The starting design was a 114-residue nanobody (VHH) modeled against a MarR-family DNA-binding transcriptional regulator from Pseudomonadota. It lay across a patch of helix, strand and loop, meeting the target with its framework as well as its three CDR loops.

Target sequence: MTDQSTCTEDLNDLPEADERLARLVRLAARGFNRSLQMRLATQNVTFGQWIFFRILWQEDGLSQRELSDRAHLTEPTAHSALTKMEELGYIVRRNIEGNRRRQHAFLTERGWQLRGLLEPLAIEANEVAVEGLTKDEQINLKRSLAKMIRNLEQDEKDAVRRGIRVPPTKGMGV

Starting nanobody: DVQLQESGGGLVQAGGSLRLSCAASGSTSLGFATGWWRQAPGKEREFVARIVFQSDTRLADSVKGRFTISIDSAENTLALQMNRLKPEDTAVYYCFAVQSELYWGQGTQVTVSS

Here is the predicted structure of the unmutated complex.
């Protein structure tokens, strides 16, 4: 008798059951971001810096424009973040021969070494968030989210094709 | 001061192979990060491949499956094995090394004829 009816059976007793899916996704995203930010702070790394670290660990030596595009940030916002990262000793910015206006960001040794410290923190934040979910639930959740992402990307493409103004992305990228 | 010298460039027909080498003088190592960029006529330099901490490799999407980057630890030389070359691979290839500063070699020409 201490089975389904006392533990997990009636989702209608949860306030989340009445929320639109979009609201729940935003709350979860905020929670993910805060959990990661708490962990990154132990290494004096901001979420914005983490975004650029992820990109540069995959491909070093990108220009500011390439970094802003991949991070989904404006160039002035990316410039400000990269300047701070250089002051902190995580990157150096250098011109590649013949173009003084185009600087490329290269990770320093410290910036590369941080990968071993920071990636485990991101993994831990995800593990905390999915505690109590089975592997099948996690797989199904990923599939559902990926489908939703594709649907919303298509909606934006359709809006552009119809001449509807699409607002620019604001804030930090992903 | 570190000086980098590339070798192994040349003319090759499409589908052929070349192996580039890069040696550092004035140092016993290539630093913690080393690799290759290339510059085609009239274009900016573009990333080709790199190795970090002598083991973590990354290649540009345009060369994945065709190029291999490696370090000969006994000789402290960087190599780029280029297979199934295409005319689009024609460029001057520059090695780089990162230690306290970013260092570049003078480049070696690779020309792929169709």
């Amino acid at each position: 008798m201490t089975d389904q009816s006392t533990c997990t059976e009636d989702l209608n007793d949860l306030p989340e059951a009445d929320e639109r899916l979009a609201r729940l996704v935003r709350l979860a995203a905020r929670g993910f971001n805060r959990s990661l930010q708490m962990r990154l702070a132990t290494q004096n790394v901001t979420f914005g810096q983490w975004i650029f670290f992820r990109i540069l660990w995959q491909e070093d030596g990108l220009s500011q424009r390439e970094l802003s595009d991949r991070a989904h940030l404006t160039e002035p916002t990316a410039h400000s973040a990269l300047t701070k990262m250089e002051e902190l000793g995580y990157i150096v910015r250098r011109n590649i021969e013949g173009n003084r206006r185009r600087q490329h960001a290269f990770l320093t040794e410290r910036g590369w070494q941080l990968r071993g410290l920071l990636e485990p923190l991101a993994i831990e934040a995800n593990e905390v968030a999915v505690e109590g979910l089975t592997k099948d639930e996690q797989i199904n959740l990923k599939r559902s989210l990926a489908k939703m992402i594709r649907n919303l990307e298509q909606d934006e493409k359709d809006a552009v094709r119809r001449g509807i103004r699409v607002p620019p992305t604001k804030g930090m990228g992903v | 001061d570190v000086q980098l010298q590339e070798s192994g460039g040349g003319l090759v027909q499409a589908g052929g192979s070349l192996r580039l080498s890069c040696a550092a003088s004035g140092s016993t190592s290539l630093g913690f990060a080393t690799g290759w960029w290339r510059q085609a006529p009239g274009k900016e330099r573009e990333f080709v491949a790199r190795i970090v901490f002598q083991s973590d490799t990354r290649l540009a999407d345009s060369v994945k499956g065709r190029f291999t980057i490696s370090i000969d630890s006994a000789e402290n030389t960087l190599a780029l094995q280029m297979n199934r070359l295409k005319p689009e691979d024609t460029a001057v290839y520059y090695c780089f090394a990162v230690q306290s500063e970013l260092y570049w070699g003078q480049g070696t020409q690779v020309t792929v004829s169709s």

Residues are numbered sequentially along each chain, without an antibody numbering scheme. The binder's F32 in CDR1 and R50, V52 and F53 in CDR2 gathered around W112 on a target helix, while binder D56 formed a salt bridge with target R115. In CDR3, L102 rested against the target's strand residues R94 and F106, and E101 paired with the same arginine. Framework residues W37, R45 and W104 covered I96 in a target loop.

All structures and effects on binding described here were computed, and none has been tested by experiment. Each step made one mutation in the template, meaning the best design up to that point.

The first step, E101->D in CDR3, gave higher predicted affinity. Aspartate kept the salt bridge that glutamate had made with target R94, while binder F53 lost touch with target Q113. Being one methylene shorter, aspartate may have held the same charge pair with less flexibility to give up. This variant became the template.

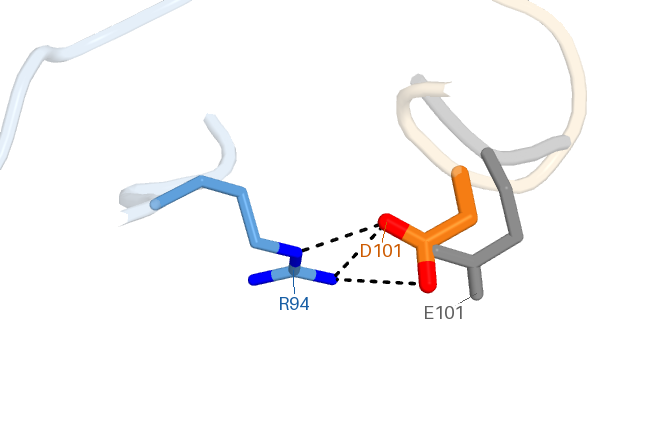
E101->D beside target R94, with the old side chain in gray, the new one in orange and the target in blue. These views use one predicted model apiece and draw its polar contacts as dashes; the description keeps to bonds found in a majority of the models.

With V52->F in CDR2, the nanobody was predicted to bind far worse. Valine had sat against target W112, but the phenylalanine variant could not be placed reliably, so its contacts were unknown. A benzyl group may have been too bulky for the space beside the tryptophan. The template kept valine.

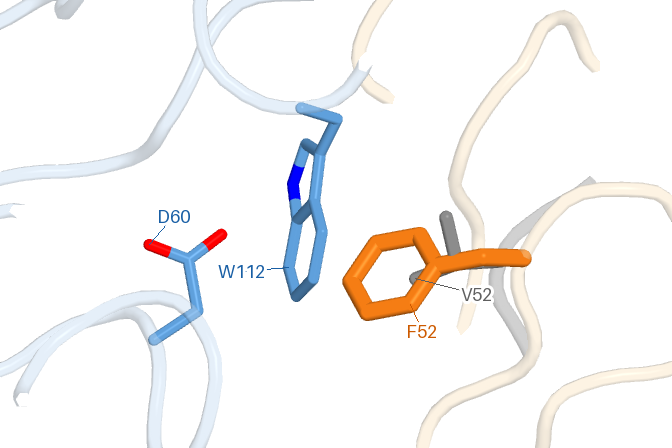
V52->F with target D60 and W112.

L102->Y in CDR3 lowered predicted affinity sharply and was discarded. Leucine had lain against target R94 and F106, whereas tyrosine left the binding arrangement uncertain. One possible reading is that a rigid ring ending in a hydroxyl fitted this strand surface less well than a compact aliphatic group.

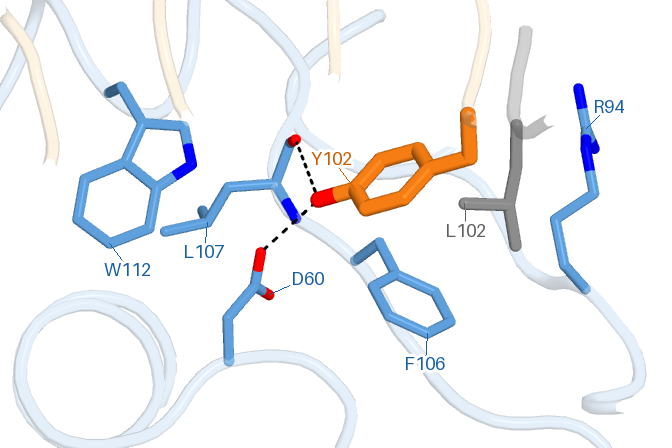
L102->Y among target D60, R94, F106, L107 and W112.

Next came D56->E in CDR2, which was predicted to bind better. Both acids formed a salt bridge with target R115, and the contact changes appeared elsewhere. Binder A33 met target W112, binder V98 met target F106, and binder R50 gained a hydrogen bond to the backbone of target Q58, while binder F32 left target T108 and W112. The longer side chain may have let the nanobody settle differently. The mutation joined D101 in the template.

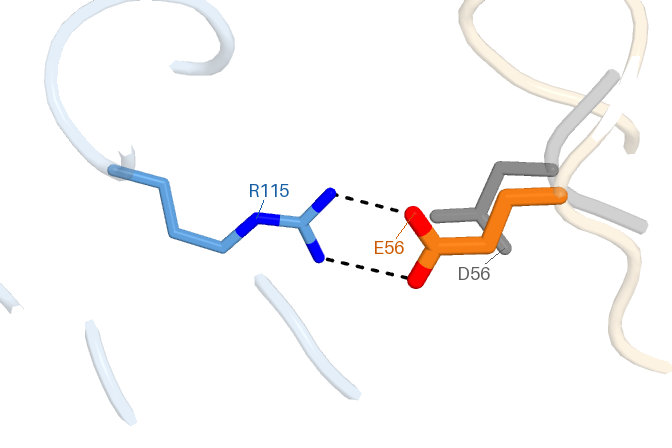
D56->E beside target R115.

Predicted affinity was lower after R50->S in CDR2. Arginine had hydrogen-bonded to the backbone of target W57 and Q58, while serine, presumably too short to reach, made no lasting contact. The binder's A33 and V98 also lost their packing, although F32 regained some. Arginine was retained.

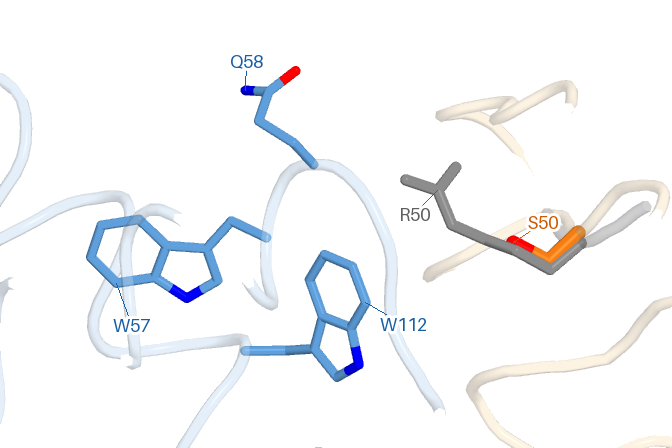
R50->S with target W57, Q58 and W112.

The CDR3 mutation V98->I was predicted to bind worse and was not kept. Isoleucine touched target F106 just as valine had, but binder A33 came away from target W112. Hydrogen bonds from binder R50 and Q99 to the backbone of target Q58 and E109, respectively, also disappeared. One extra carbon may thus have shifted the neighbors while preserving the local contact.

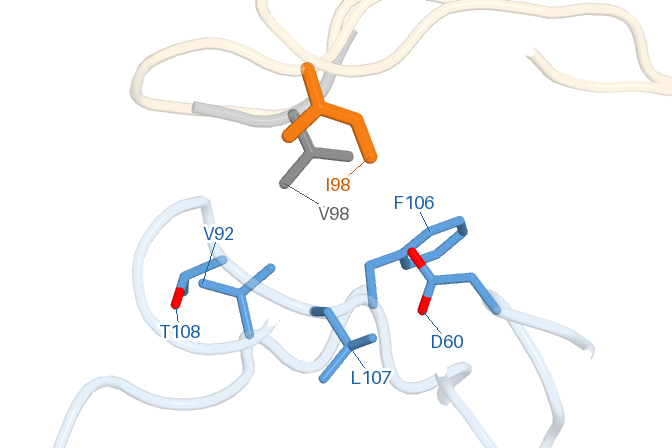
V98->I near target V92, F106, L107 and T108.

V52->W produced a large drop in predicted affinity, and the template stayed as it was. Tryptophan still leaned on target W112, as valine had, so the contacts alone did not explain the loss. Together with the phenylalanine result, it suggested that this part of CDR2 had little room for an aromatic ring.

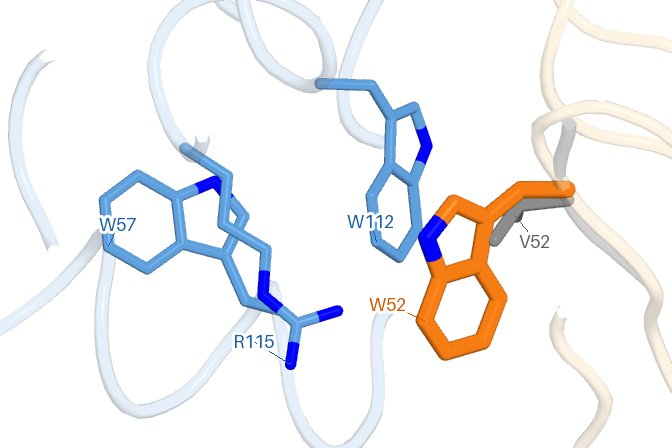
V52->W with target W57, W112 and R115.

In CDR1, A33->P raised predicted affinity. Alanine had reached only target W112, whereas proline lay against T108, E109 and W112 at the start of the target helix. Binder R50, F53 and V98 added packing on target W112, Q113 and T108, respectively. In exchange, binder F32 and Q99 lost their contacts with target E109, and R50 its hydrogen bond to target Q58. The proline ring probably filled the surface more fully and may have stiffened the loop. It was carried forward with E56 and D101.

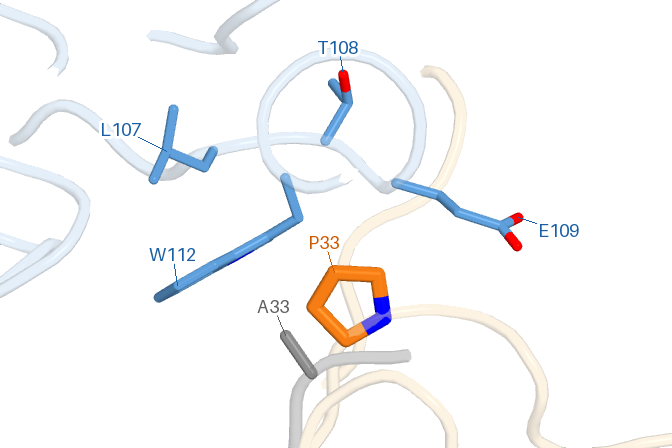
A33->P beside target L107, T108, E109 and W112.

When V98->A was tried on this template, the design was predicted to bind worse. Valine had covered target F106 and T108. Alanine gave up both, and it and binder Q99 formed backbone hydrogen bonds with target E109. Binder P33 also lost target T108, and binder F96 lost target F106. The new hydrogen bonds apparently did not repay the missing packing, so valine stayed, having outperformed both a larger and a smaller replacement.

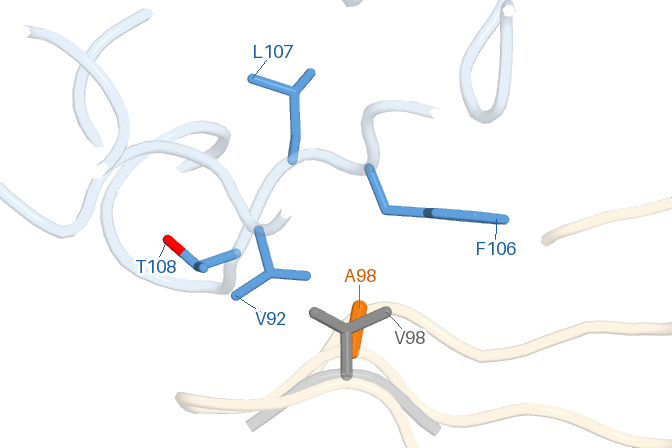
V98->A with target V92, F106, L107 and T108.

The step L102->F led to lower predicted affinity and was set aside. Phenylalanine preserved leucine's contacts with target R94 and F106 and extended to target V92. However, binder W37 parted from target G61, and binder F96 from target F106. The ring may have won its wider reach at the expense of the surrounding fit, which is why a mutation has to be judged across the whole interface.

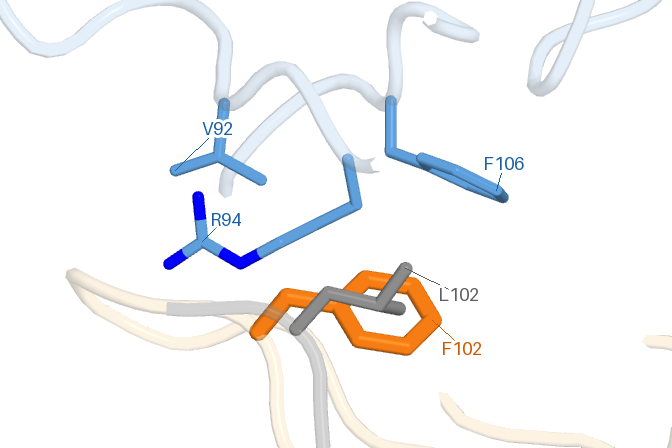
L102->F against target V92, R94 and F106.

For P33->K, the prediction was worse binding. Lysine traded proline's packing on target T108, E109 and W112 for a salt bridge with target D60 and a hydrogen bond to the backbone of target L107. Binder F32 took over the vacated surface, but binder F96 and V98 both left target F106, and binder F53 left target Q113. Attractive polar contacts seemed not to make up for this rearrangement, and proline remained.

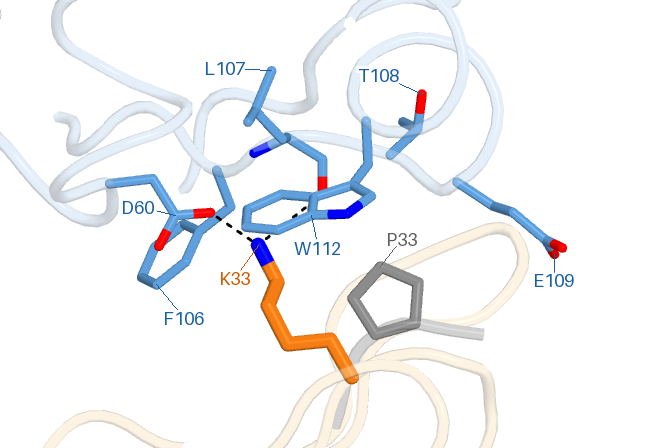
P33->K among target D60, L107, T108, E109 and W112.

V52->L reduced predicted affinity and was dropped. Leucine maintained valine's contact with target W112, yet binder R50 slipped off that tryptophan, and binder P33 and F96 lost target T108 and F106, respectively. All three replacements at this position were larger than valine, and the aromatic ones cost the most, a pattern consistent with a tight space.

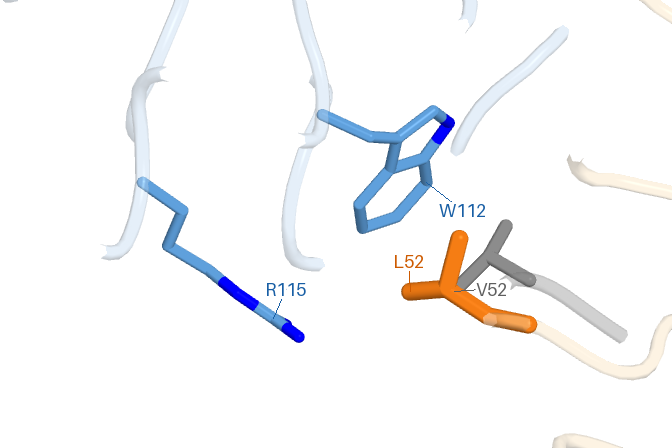
V52->L beside target W112 and R115.

A variant carrying L102->Q was predicted to bind much worse, so leucine was kept. No dependable placement emerged to compare with leucine's packing on target R94 and F106. Glutamine is similar in size but ends in a polar amide, which suggested that nonpolar character mattered here as well as shape.

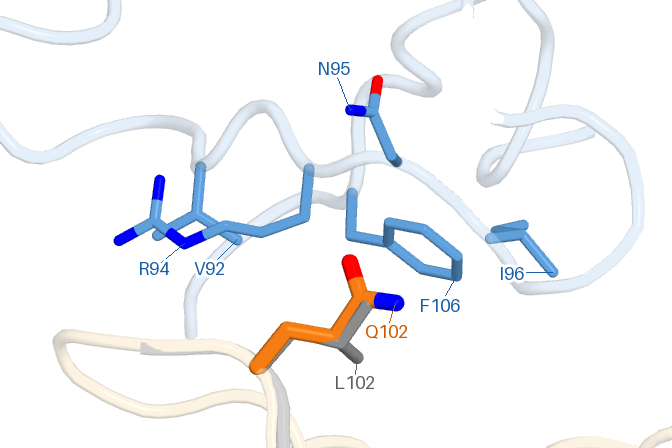
L102->Q, laid onto the template's pose, with target V92, R94, N95, I96 and F106.

After Q99->R in CDR3, predicted affinity was essentially unchanged. Glutamine had only grazed target V92 and T108, and arginine did no more. A side chain so loosely engaged could probably take on length and charge with little consequence. With nothing gained, the template kept glutamine.

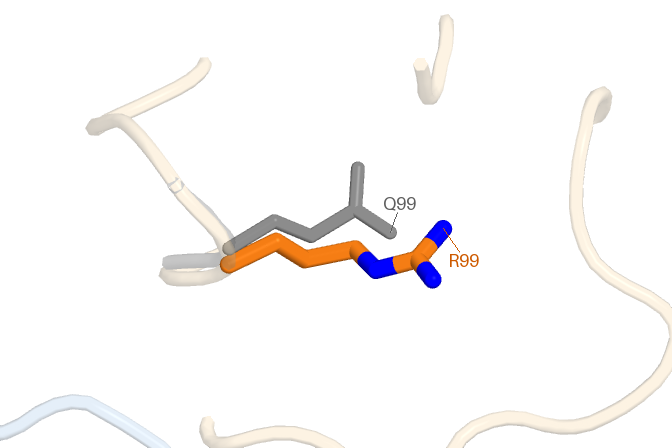
Q99->R, with no target residue close enough to be drawn.

E56->D, which restored the starting residue, was predicted to bind about as well as the template. Either acid paired with target R115. Glutamate's earlier advantage was therefore not evident once P33 was present, so it may have depended on the surrounding sequence, though the contacts did not show why. E56 stayed in place.

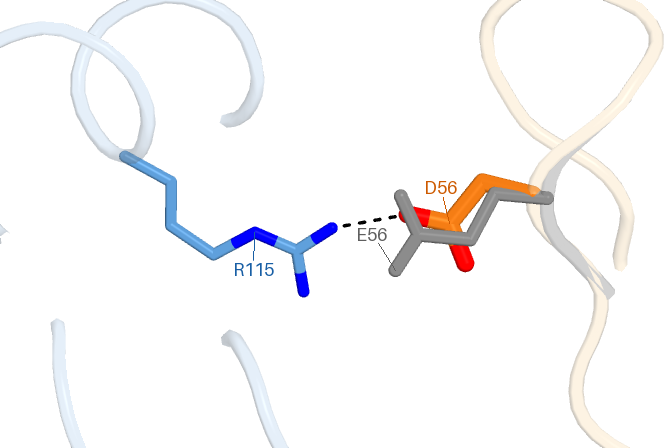
E56->D next to target R115.

Predicted affinity fell steeply with P33->D, and the mutation was rejected. In place of proline's broad packing, aspartate hydrogen-bonded to target W112 and brought its negative charge close to target D60. Binder F53, F96 and V98 each lost packing, while F32 gained some. Both charged replacements had sacrificed proline's fit, and repulsion from D60 could explain why aspartate fared worse than lysine.

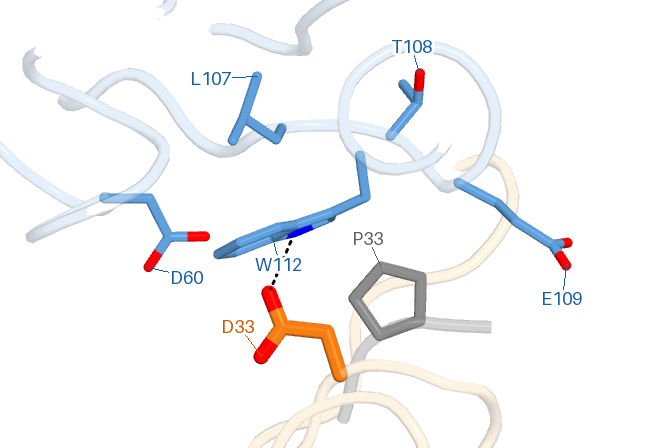
P33->D with target D60, L107, T108, E109 and W112.

L102->W was predicted to bind far worse and left the template unchanged. Tryptophan touched target R94 and F106 just as leucine had, so the contacts offered no clear cause. Given the tyrosine and phenylalanine results, the likeliest inference was that large, flat rings fitted this site poorly.

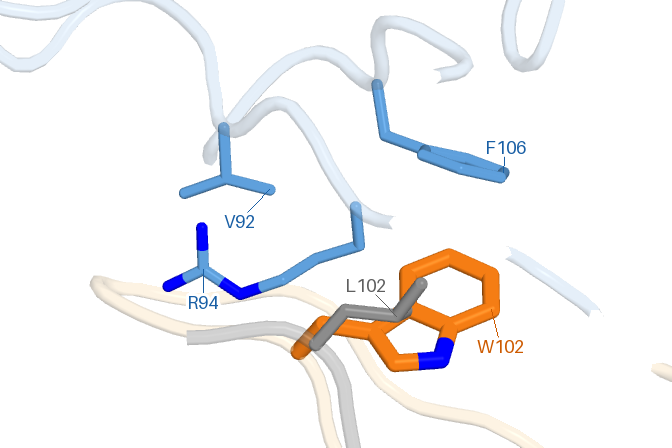
L102->W near target V92, R94 and F106.

The best design overall was A33->P/D56->E/E101->D. Its predicted affinity was far higher than that of the starting nanobody, and its interface was modeled with moderate confidence.

Final nanobody: DVQLQESGGGLVQAGGSLRLSCAASGSTSLGFPTGWWRQAPGKEREFVARIVFQSETRLADSVKGRFTISIDSAENTLALQMNRLKPEDTAVYYCFAVQSDLYWGQGTQVTVSS

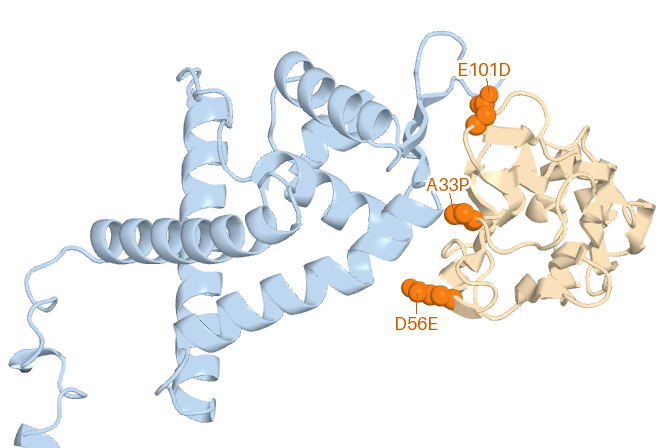
The final complex, with the target in pale blue, the binder in pale orange and the side chains of A33->P/D56->E/E101->D as orange spheres.

Taken together, the predictions favored compact, nonpolar side chains around the target's W112 and F106. On the binder, that meant proline at 33 against the start of the helix, valine at 52 beside W112, and valine at 98 and leucine at 102 over F106. Arginine did better than serine at binder position 50, probably through its reach. Binder F53 and F96 and framework residues W37, R45 and W104 supplied further packing, and binder R45 and R58 paired with target E97 and E59, but none of these was varied.

Around that core, the favored designs kept acids opposite the target's arginines: aspartate at binder position 101 for R94, and either glutamate or aspartate at 56 for R115 once P33 was present. Binder position 99 accepted glutamine and arginine alike. The predictions argued against enlarging the binder's valine at 52, lengthening or trimming the one at 98, placing an aromatic ring or a polar amide at 102, and putting a charge at 33, especially a negative one near target D60. A new local contact did not by itself raise predicted affinity, and the better choices were generally those that supported packing across the rest of the interface.